The binding site on the Rho-GAP domain of gacF, a Rho GTPase-activating protein from Dictyostelium discoideum, posed a mixed chemical problem. A binder had to cover exposed aromatic and aliphatic side chains while accommodating the positive and negative charges around them. A 66-residue minibinder addressed this surface with its second and third helices and the loop between them. All structures here were generated computationally, and every effect on binding was predicted from those models rather than measured.

Target sequence: EPISQSTEDYTDIPRIIKMSVEYLFEKCLLVPGIFRESANAMELQRLSQLFEKGGDIDLSEYTDPHCIGGLLKLYFREKPIPIFPYDLHKRIYSVLNEEDSNIKVKSLLESGLGKGQFLILRYLFELLNAVSINCNVNFMNYQNLAICFAPSLIQSFDLSCYDVIERLIENYHSIF

Starting binder and first lead: MRERVRAALLSEGIVLDADVERNIDNVVEILSAASLSDDEAVVEHRLTDEHIESMLAYYQRQRERQ

The two are predicted to dock like this:
Amino acid sequence: EPISQSTEDYTDIPRIIKMSVEYLFEKCLLVPGIFRESANAMELQRLSQLFEKGGDIDLSEYTDPHCIGGLLKLYFREKPIPIFPYDLHKRIYSVLNEEDSNIKVKSLLESGLGKGQFLILRYLFELLNAVSINCNVNFMNYQNLAICFAPSLIQSFDLSCYDVIERLIENYHSIF
Amino acid sequence: MRERVRAALLSEGIVLDADVERNIDNVVEILSAASLSDDEAVVEHRLTDEHIESMLAYYQRQRERQ
Repeated sequence: EPISQSTEDYTDIPRIIKMSVEYLFEKCLLVPGIFRESANAMELQRLSQLFEKGGDIDLSEYTDPHCIGGLLKLYFREKPIPIFPYDLHKRIYSVLNEEDSNIKVKSLLESGLGKGQFLILRYLFELLNAVSINCNVNFMNYQNLAICFAPSLIQSFDLSCYDVIERLIENYHSIF
Repeated sequence: MRERVRAALLSEGIVLDADVERNIDNVVEILSAASLSDDEAVVEHRLTDEHIESMLAYYQRQRERQ
């Protein structure tokens, strides 16, 4: 049940993110190994360049979900400043085992992220949660998804990064 | 897994100082502990390649800032 999006809620989301997430929601929740399997590197670079140029792009007939999944990860990995601040993840990590931890995590996200960061992450984690719900078919549970995404989102290899991203995927509905 | 990660970083000119080795240790730890629901050898290989790409991007960015 993909959530219908209003233009008001997502007008600040980069086009590459909006189109990639919409494609993946529509066509890829049941694709085995989504976000784990490699894309063809030349095709990935071609799509990345198309989005950079800003022209009309139509993914309705596109057939390689692994390339779209790779494009999404590449976007975050190559940001000069990580979308998910390192210090914020450390604060979230410190409360993961506390009573009412999801309420505290929600509060930390709301105070620690700018509006654009929050909207992008909410949109992304909604998708990642939906993928994980279908893990019996696609083989991507919330732990595997966190392994794939944490280094790109936080740009760090601290073990705490994986725990934080895993919590956000698994408990999306309580935290976002 | 460890030697693949080390070899990939070395081939791109990354110096394996203590901070790099700690990040390699973390990646090896998380991938060795991962719960896998299909062919574990193929999944481990893919996840290792993903982390190599992420580490290369991270360290190349660090070199550009110096």

## Step 1: Ile30Val + Ala34Leu + Asp38Thr + Glu53Asn

Binder Ile30 rested against target Ile147 and Tyr162, and Ala34 grazed target Gln143 and Ile147. Binder Asp38 and Glu53 formed salt bridges with target Arg36 and Arg77, respectively. Predicted affinity fell, and the variant could not be placed reliably. Removing both acidic partners was a plausible cause, though the four replacements could not be separated.

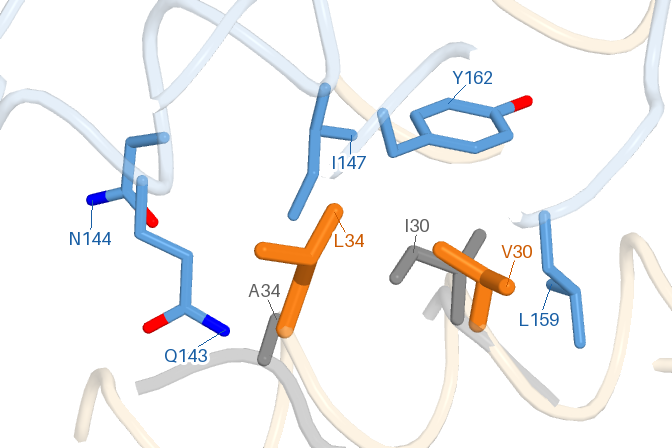
Ile30Val and Ala34Leu are overlaid on the earlier pose near target Gln143, Ile147 and Tyr162, with old side chains gray, new ones orange and target residues blue. In every panel, a dashed line is a polar contact in that particular model; the text follows the consensus of the predictions, so the two can differ.

## Step 2: Asn23Glu + Ser54Ala + Arg61Phe + Arg65Ile

Binder Asn23 and Ser54 touched target Phe157. Binder Arg61 hydrogen-bonded to the target's Gln155 and Arg77 backbone, and Arg65 to the backbone of target Pro80. Predicted binding was weaker. Those hydrogen bonds vanished, as did the salt bridge from binder Glu50 to target Arg77, while Glu23 sat near target Asp158. Lost polar contacts and charge repulsion may both have contributed.

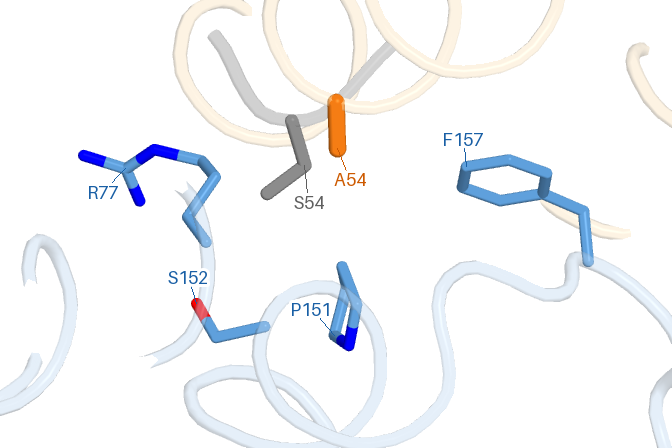
Ser54Ala is shown with target Arg77, Pro151, Ser152 and Phe157.

## Step 3: Arg65Phe

Binder Arg65, at the end of helix 3, donated a hydrogen bond to the backbone of target Pro80. Predicted affinity was essentially unchanged, so the starting design remained the current lead. Phe65 found no lasting contact, suggesting that this peripheral bond mattered little.

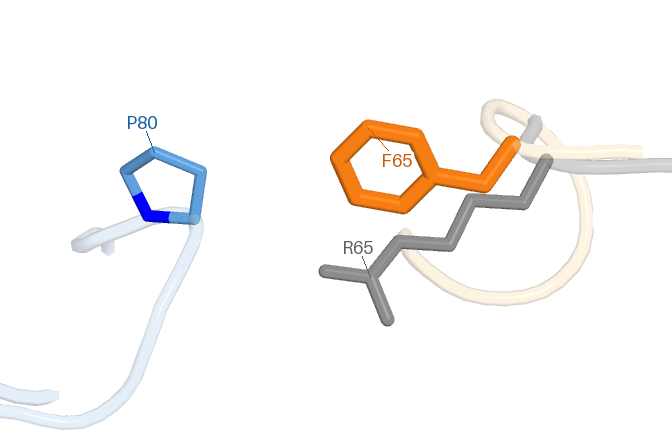
Arg65Phe is shown beside target Pro80.

## Step 4: Asn26Glu

In helix 2, binder Asn26 hydrogen-bonded to the backbone of target Phe157 and lay against target Leu159. The replacement was predicted to destabilize the complex severely, and no dependable pose emerged. Glutamate is longer, charged and lacks the amide's hydrogen-bond donor, any of which might have spoiled the fit.

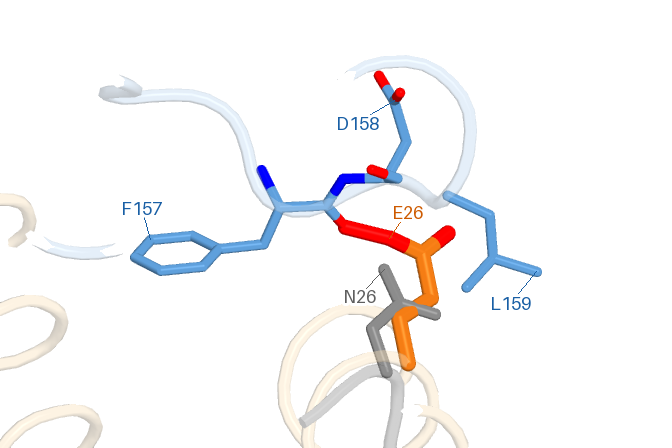
Asn26Glu appears with target Phe157, Asp158 and Leu159.

## Step 5: Ser54Asp

Binder Ser54, midway along helix 3, touched target Phe157. Predicted affinity rose, and the variant became the current lead. Asp54 kept that contact, reached target Pro151 and formed a salt bridge with target Arg77. The gain probably came from a short carboxylate that could pair with the arginine while preserving the packing.

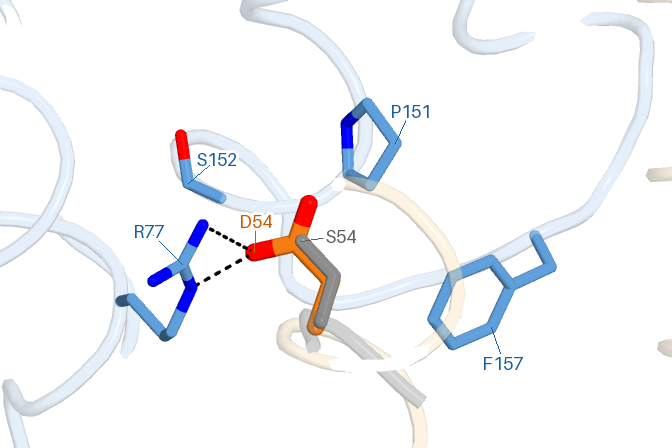
Ser54Asp is shown among target Arg77, Pro151, Ser152 and Phe157.

## Step 6: Tyr58Phe

Binder Tyr58 lay one turn farther along, against target Gln155 and Phe157. Predicted binding held about level, and the replacement was not kept. Phe58 made the same contacts, so the hydroxyl appeared dispensable.

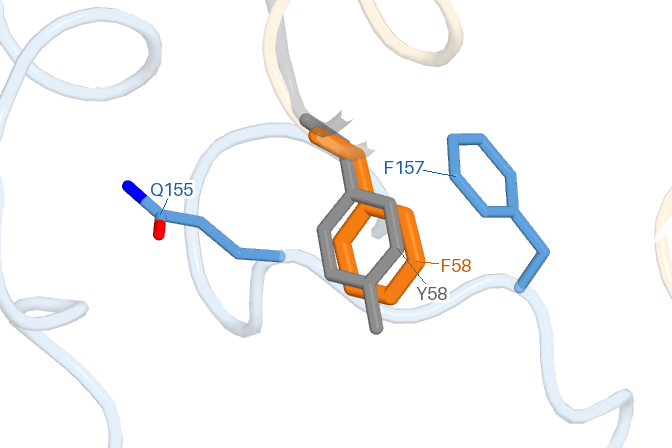
Tyr58Phe appears beside target Gln155 and Phe157.

## Step 7: Asn26Gln + Val43Ile + His51Met + Asp54Ser

Binder Asn26 bonded to the target's Phe157 backbone, Val43 touched target Arg36, and Asp54 paired with target Arg77. Binder His51 nestled against target Ile147 and Pro151 and hydrogen-bonded to target Tyr162. Predicted affinity fell sharply.

Gln26 bonded to the backbone of target Leu159 instead, Ile43 kept its contact, and Met51 offered only packing. Ser54 surrendered the salt bridge, and binder Asp38 lost its own to target Arg36. Undoing step 5 probably explained part of the decline, and the other polar losses may have deepened it.

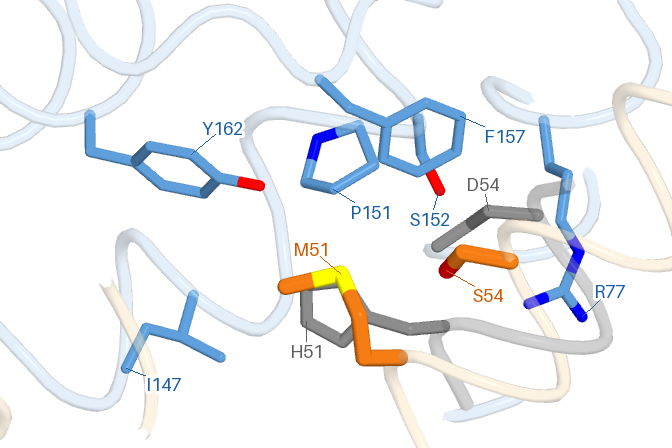
His51Met and Asp54Ser are shown with target Arg77, Ile147, Pro151, Phe157 and Tyr162.

## Step 8: Asn26Glu

In the current lead, now carrying Asp54, binder Asn26 still engaged the target's Phe157 backbone and Leu159. Glutamate made predicted binding weaker. This time a pose was available: Glu26 still touched Leu159 but lost the backbone bond and approached target Asp158. Trading a hydrogen bond for repulsion could also explain step 4.

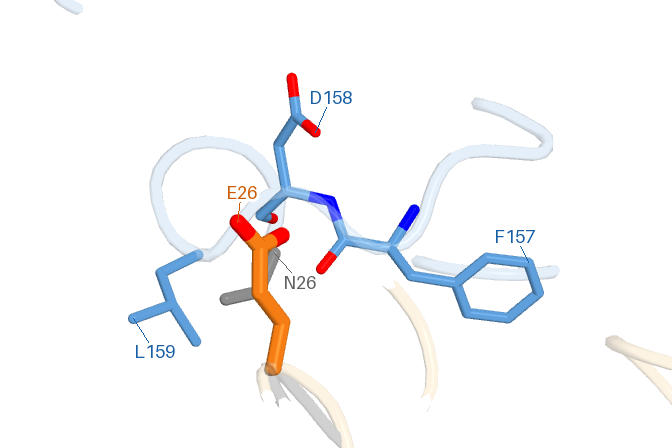
Asn26Glu is shown near target Phe157, Asp158 and Leu159.

## Step 9: Asp38Gln

From the binder's loop, Asp38 formed a salt bridge with target Arg36. The neutral replacement was predicted to destabilize the complex. Gln38 made no persistent contact, suggesting that the negative charge had helped anchor the loop to the target.

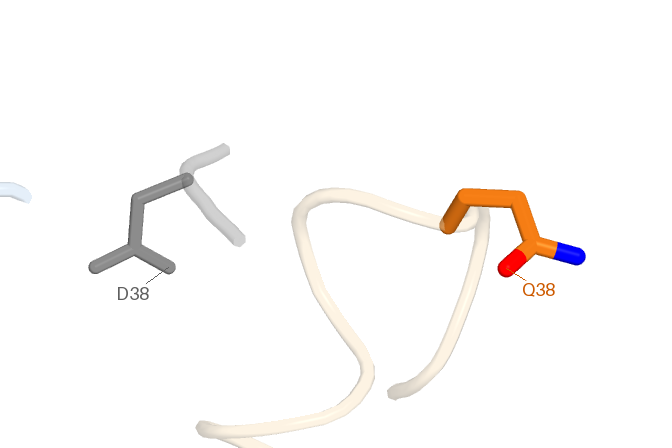
Asp38Gln is shown with the old binder overlaid on the new pose and no target residue near enough to draw.

## Step 10: Asn23Leu

Binder Asn23, in helix 2, leaned on target Phe157. Predicted binding was much weaker, although Leu23 still touched that ring. Elsewhere, binder Tyr58 and Arg61 lost contact with target Gln155 and Pro80, respectively, while binder His51 and Asp54 gained contacts. These shifts did not readily explain so large a loss.

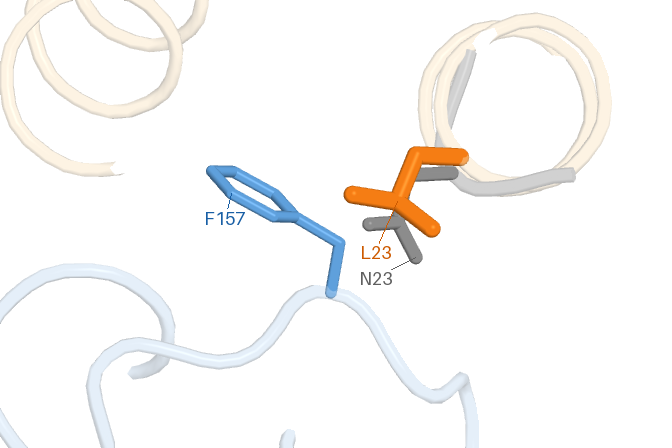
Asn23Leu appears beside target Phe157.

## Step 11: Val43Ala + Arg46Ala + Glu50Arg + Tyr58Phe

Along binder helix 3, Val43 touched target Arg36, Arg46 paired with target Glu37, and Glu50 formed salt bridges with target Lys73 and Arg77. Tyr58 lay against target Gln155 and Phe157. Predicted affinity rose sharply, and all four replacements joined Asp54 in the current lead.

Both alanines touched target Arg36, and Phe58 kept the ring's contacts. Arg50 hydrogen-bonded to the target's Arg36 backbone and lay along Arg36 and Ser38, despite the nearby positive charge of target Lys73. Binder Ser35 gained backbone bonds to target Gln143 and Asn144, and binder His51 a bond to the target's Ile147 backbone. The smaller residues may have let the helix and loop settle more closely, outweighing the lost salt bridges. No single replacement could be credited, though Tyr58Phe alone had been neutral.

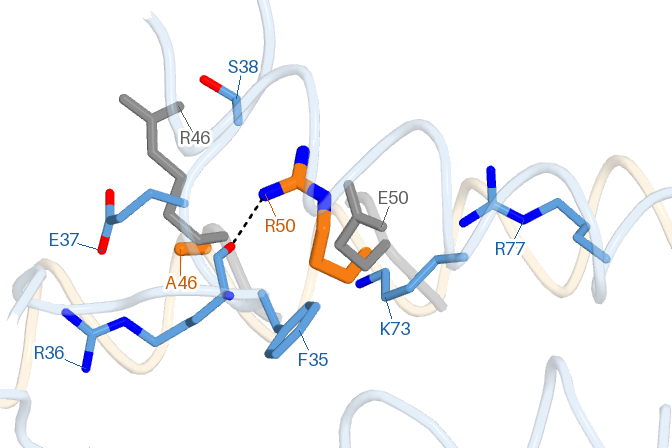
Glu50Arg and Arg46Ala are shown with target Arg36, Glu37, Ser38, Lys73 and Arg77.

## Step 12: Ser35Thr + Asp38Leu + His51Arg + Phe58Tyr

In the binder's loop, Ser35 bonded to target Gln143 and Asn144, and Asp38 engaged target Arg36 and Phe139. His51 hydrogen-bonded to target Ile147 and Tyr162, while Phe58 covered target Gln155 and Phe157. The set was predicted to destabilize the complex greatly, leaving no trustworthy pose. Likely liabilities were the missing loop charge and a long, charged arginine in the histidine's largely hydrophobic niche.

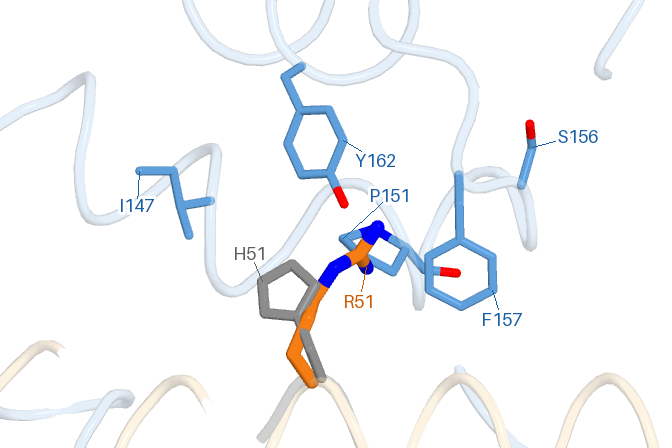
His51Arg is overlaid on the earlier pose among target Ile147, Pro151, Phe157 and Tyr162.

## Step 13: Ile30Arg + Ala34Gly + Ser37Arg + Arg61Tyr

Binder Ile30 covered target Ile147, Leu159 and Tyr162, while loop residues Ala34 and Ser37 only brushed the target. Arg61 hydrogen-bonded to target Arg77 and Gln155. Predicted affinity fell steeply.

Arg30 gained a salt bridge to target Asp163, Arg37 bonded to target Asn136, and Tyr61 touched target Glu78. However, the hydrogen bonds of binder Ser35 and Arg61 disappeared, along with the Asp38 salt bridge. The new contacts apparently could not make up for those losses.

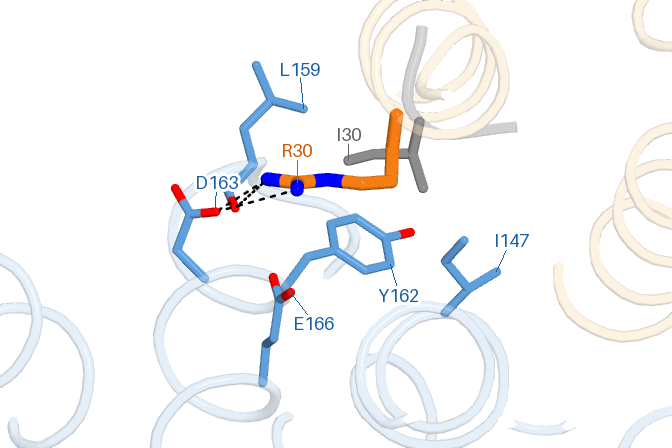
Ile30Arg appears with target Ile147, Leu159, Tyr162 and Asp163.

## Step 14: Ala34Ser + Asp54Arg + Met55Glu + Arg65His

Binder Asp54 paired with target Arg77 and hydrogen-bonded to target Ser152, and Met55 rested on target Phe157. Binder Ala34 and Arg65 made only glancing contacts. Predicted binding was far weaker, and the binder's placement became uncertain. Arg54 may have repelled target Arg77, while Glu55 would have put a charge against an aromatic surface.

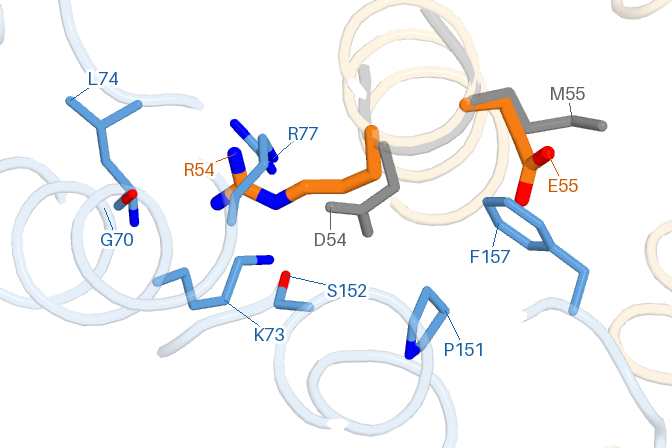
Asp54Arg and Met55Glu are overlaid on the earlier pose near target Lys73, Arg77, Ser152 and Phe157.

## Step 15: Asn26Tyr + Ser35Phe + Asp38Met + Arg50Tyr

Binder Asn26 and Arg50 bonded to the target backbone at Phe157 and Arg36, respectively. Binder Ser35 and Asp38 tied the loop to target Gln143, Asn144 and Arg36. Predicted affinity fell by a wide margin. Tyr26 and Met38 offered only packing, and Phe35 had no stable contact, although Tyr50 bonded to the backbone of target Glu37 and Ala39. Added bulk seemed a poor substitute for the polar anchors.

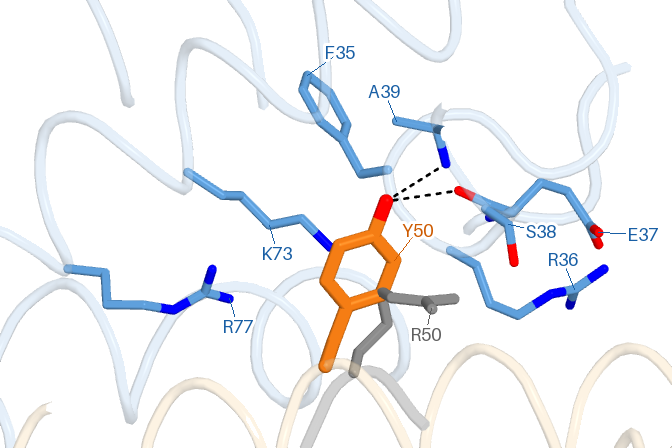
Arg50Tyr is shown with target Arg36, Glu37, Ala39 and Lys73.

## The resulting design

The best design came from step 11 and carried Val43Ala + Arg46Ala + Glu50Arg + Ser54Asp + Tyr58Phe. Its predicted binding was far stronger than that of the starting binder, and its interface was modelled with confidence.

Final sequence: MRERVRAALLSEGIVLDADVERNIDNVVEILSAASLSDDEAVAEHALTDRHIEDMLAFYQRQRERQ

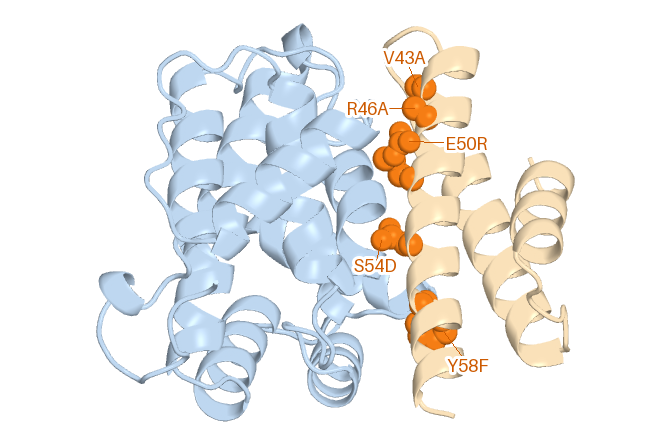
The whole final complex shows the target in pale blue, the binder in pale orange and the side chains that differ from the start as orange spheres.

## What the predictions favored

The predictions favored hydrophobic cover over target Ile147, Phe157, Leu159 and Tyr162, supplied by binder Val27, Ile30, Leu47, Met55 and either Phe or Tyr at 58. Binder His51 added hydrogen bonds within this patch, though it was never varied alone.

Single replacements gave the clearest preferences: asparagine at binder positions 23 and 26, and aspartate at 38 and 54 to meet target Arg36 and Arg77. Small residues at binder positions 43 and 46 with arginine at 50 were favored as a group. Combined replacements also hinted at keeping binder Ser35 and Arg61, whereas Arg65 tolerated phenylalanine.

The models argued against glutamate at binder position 26, near target Asp158, against leucine at 23, and against removing the charge at 38. Designs that gained new contacts while losing the loop's polar anchors were consistently predicted to bind more weakly.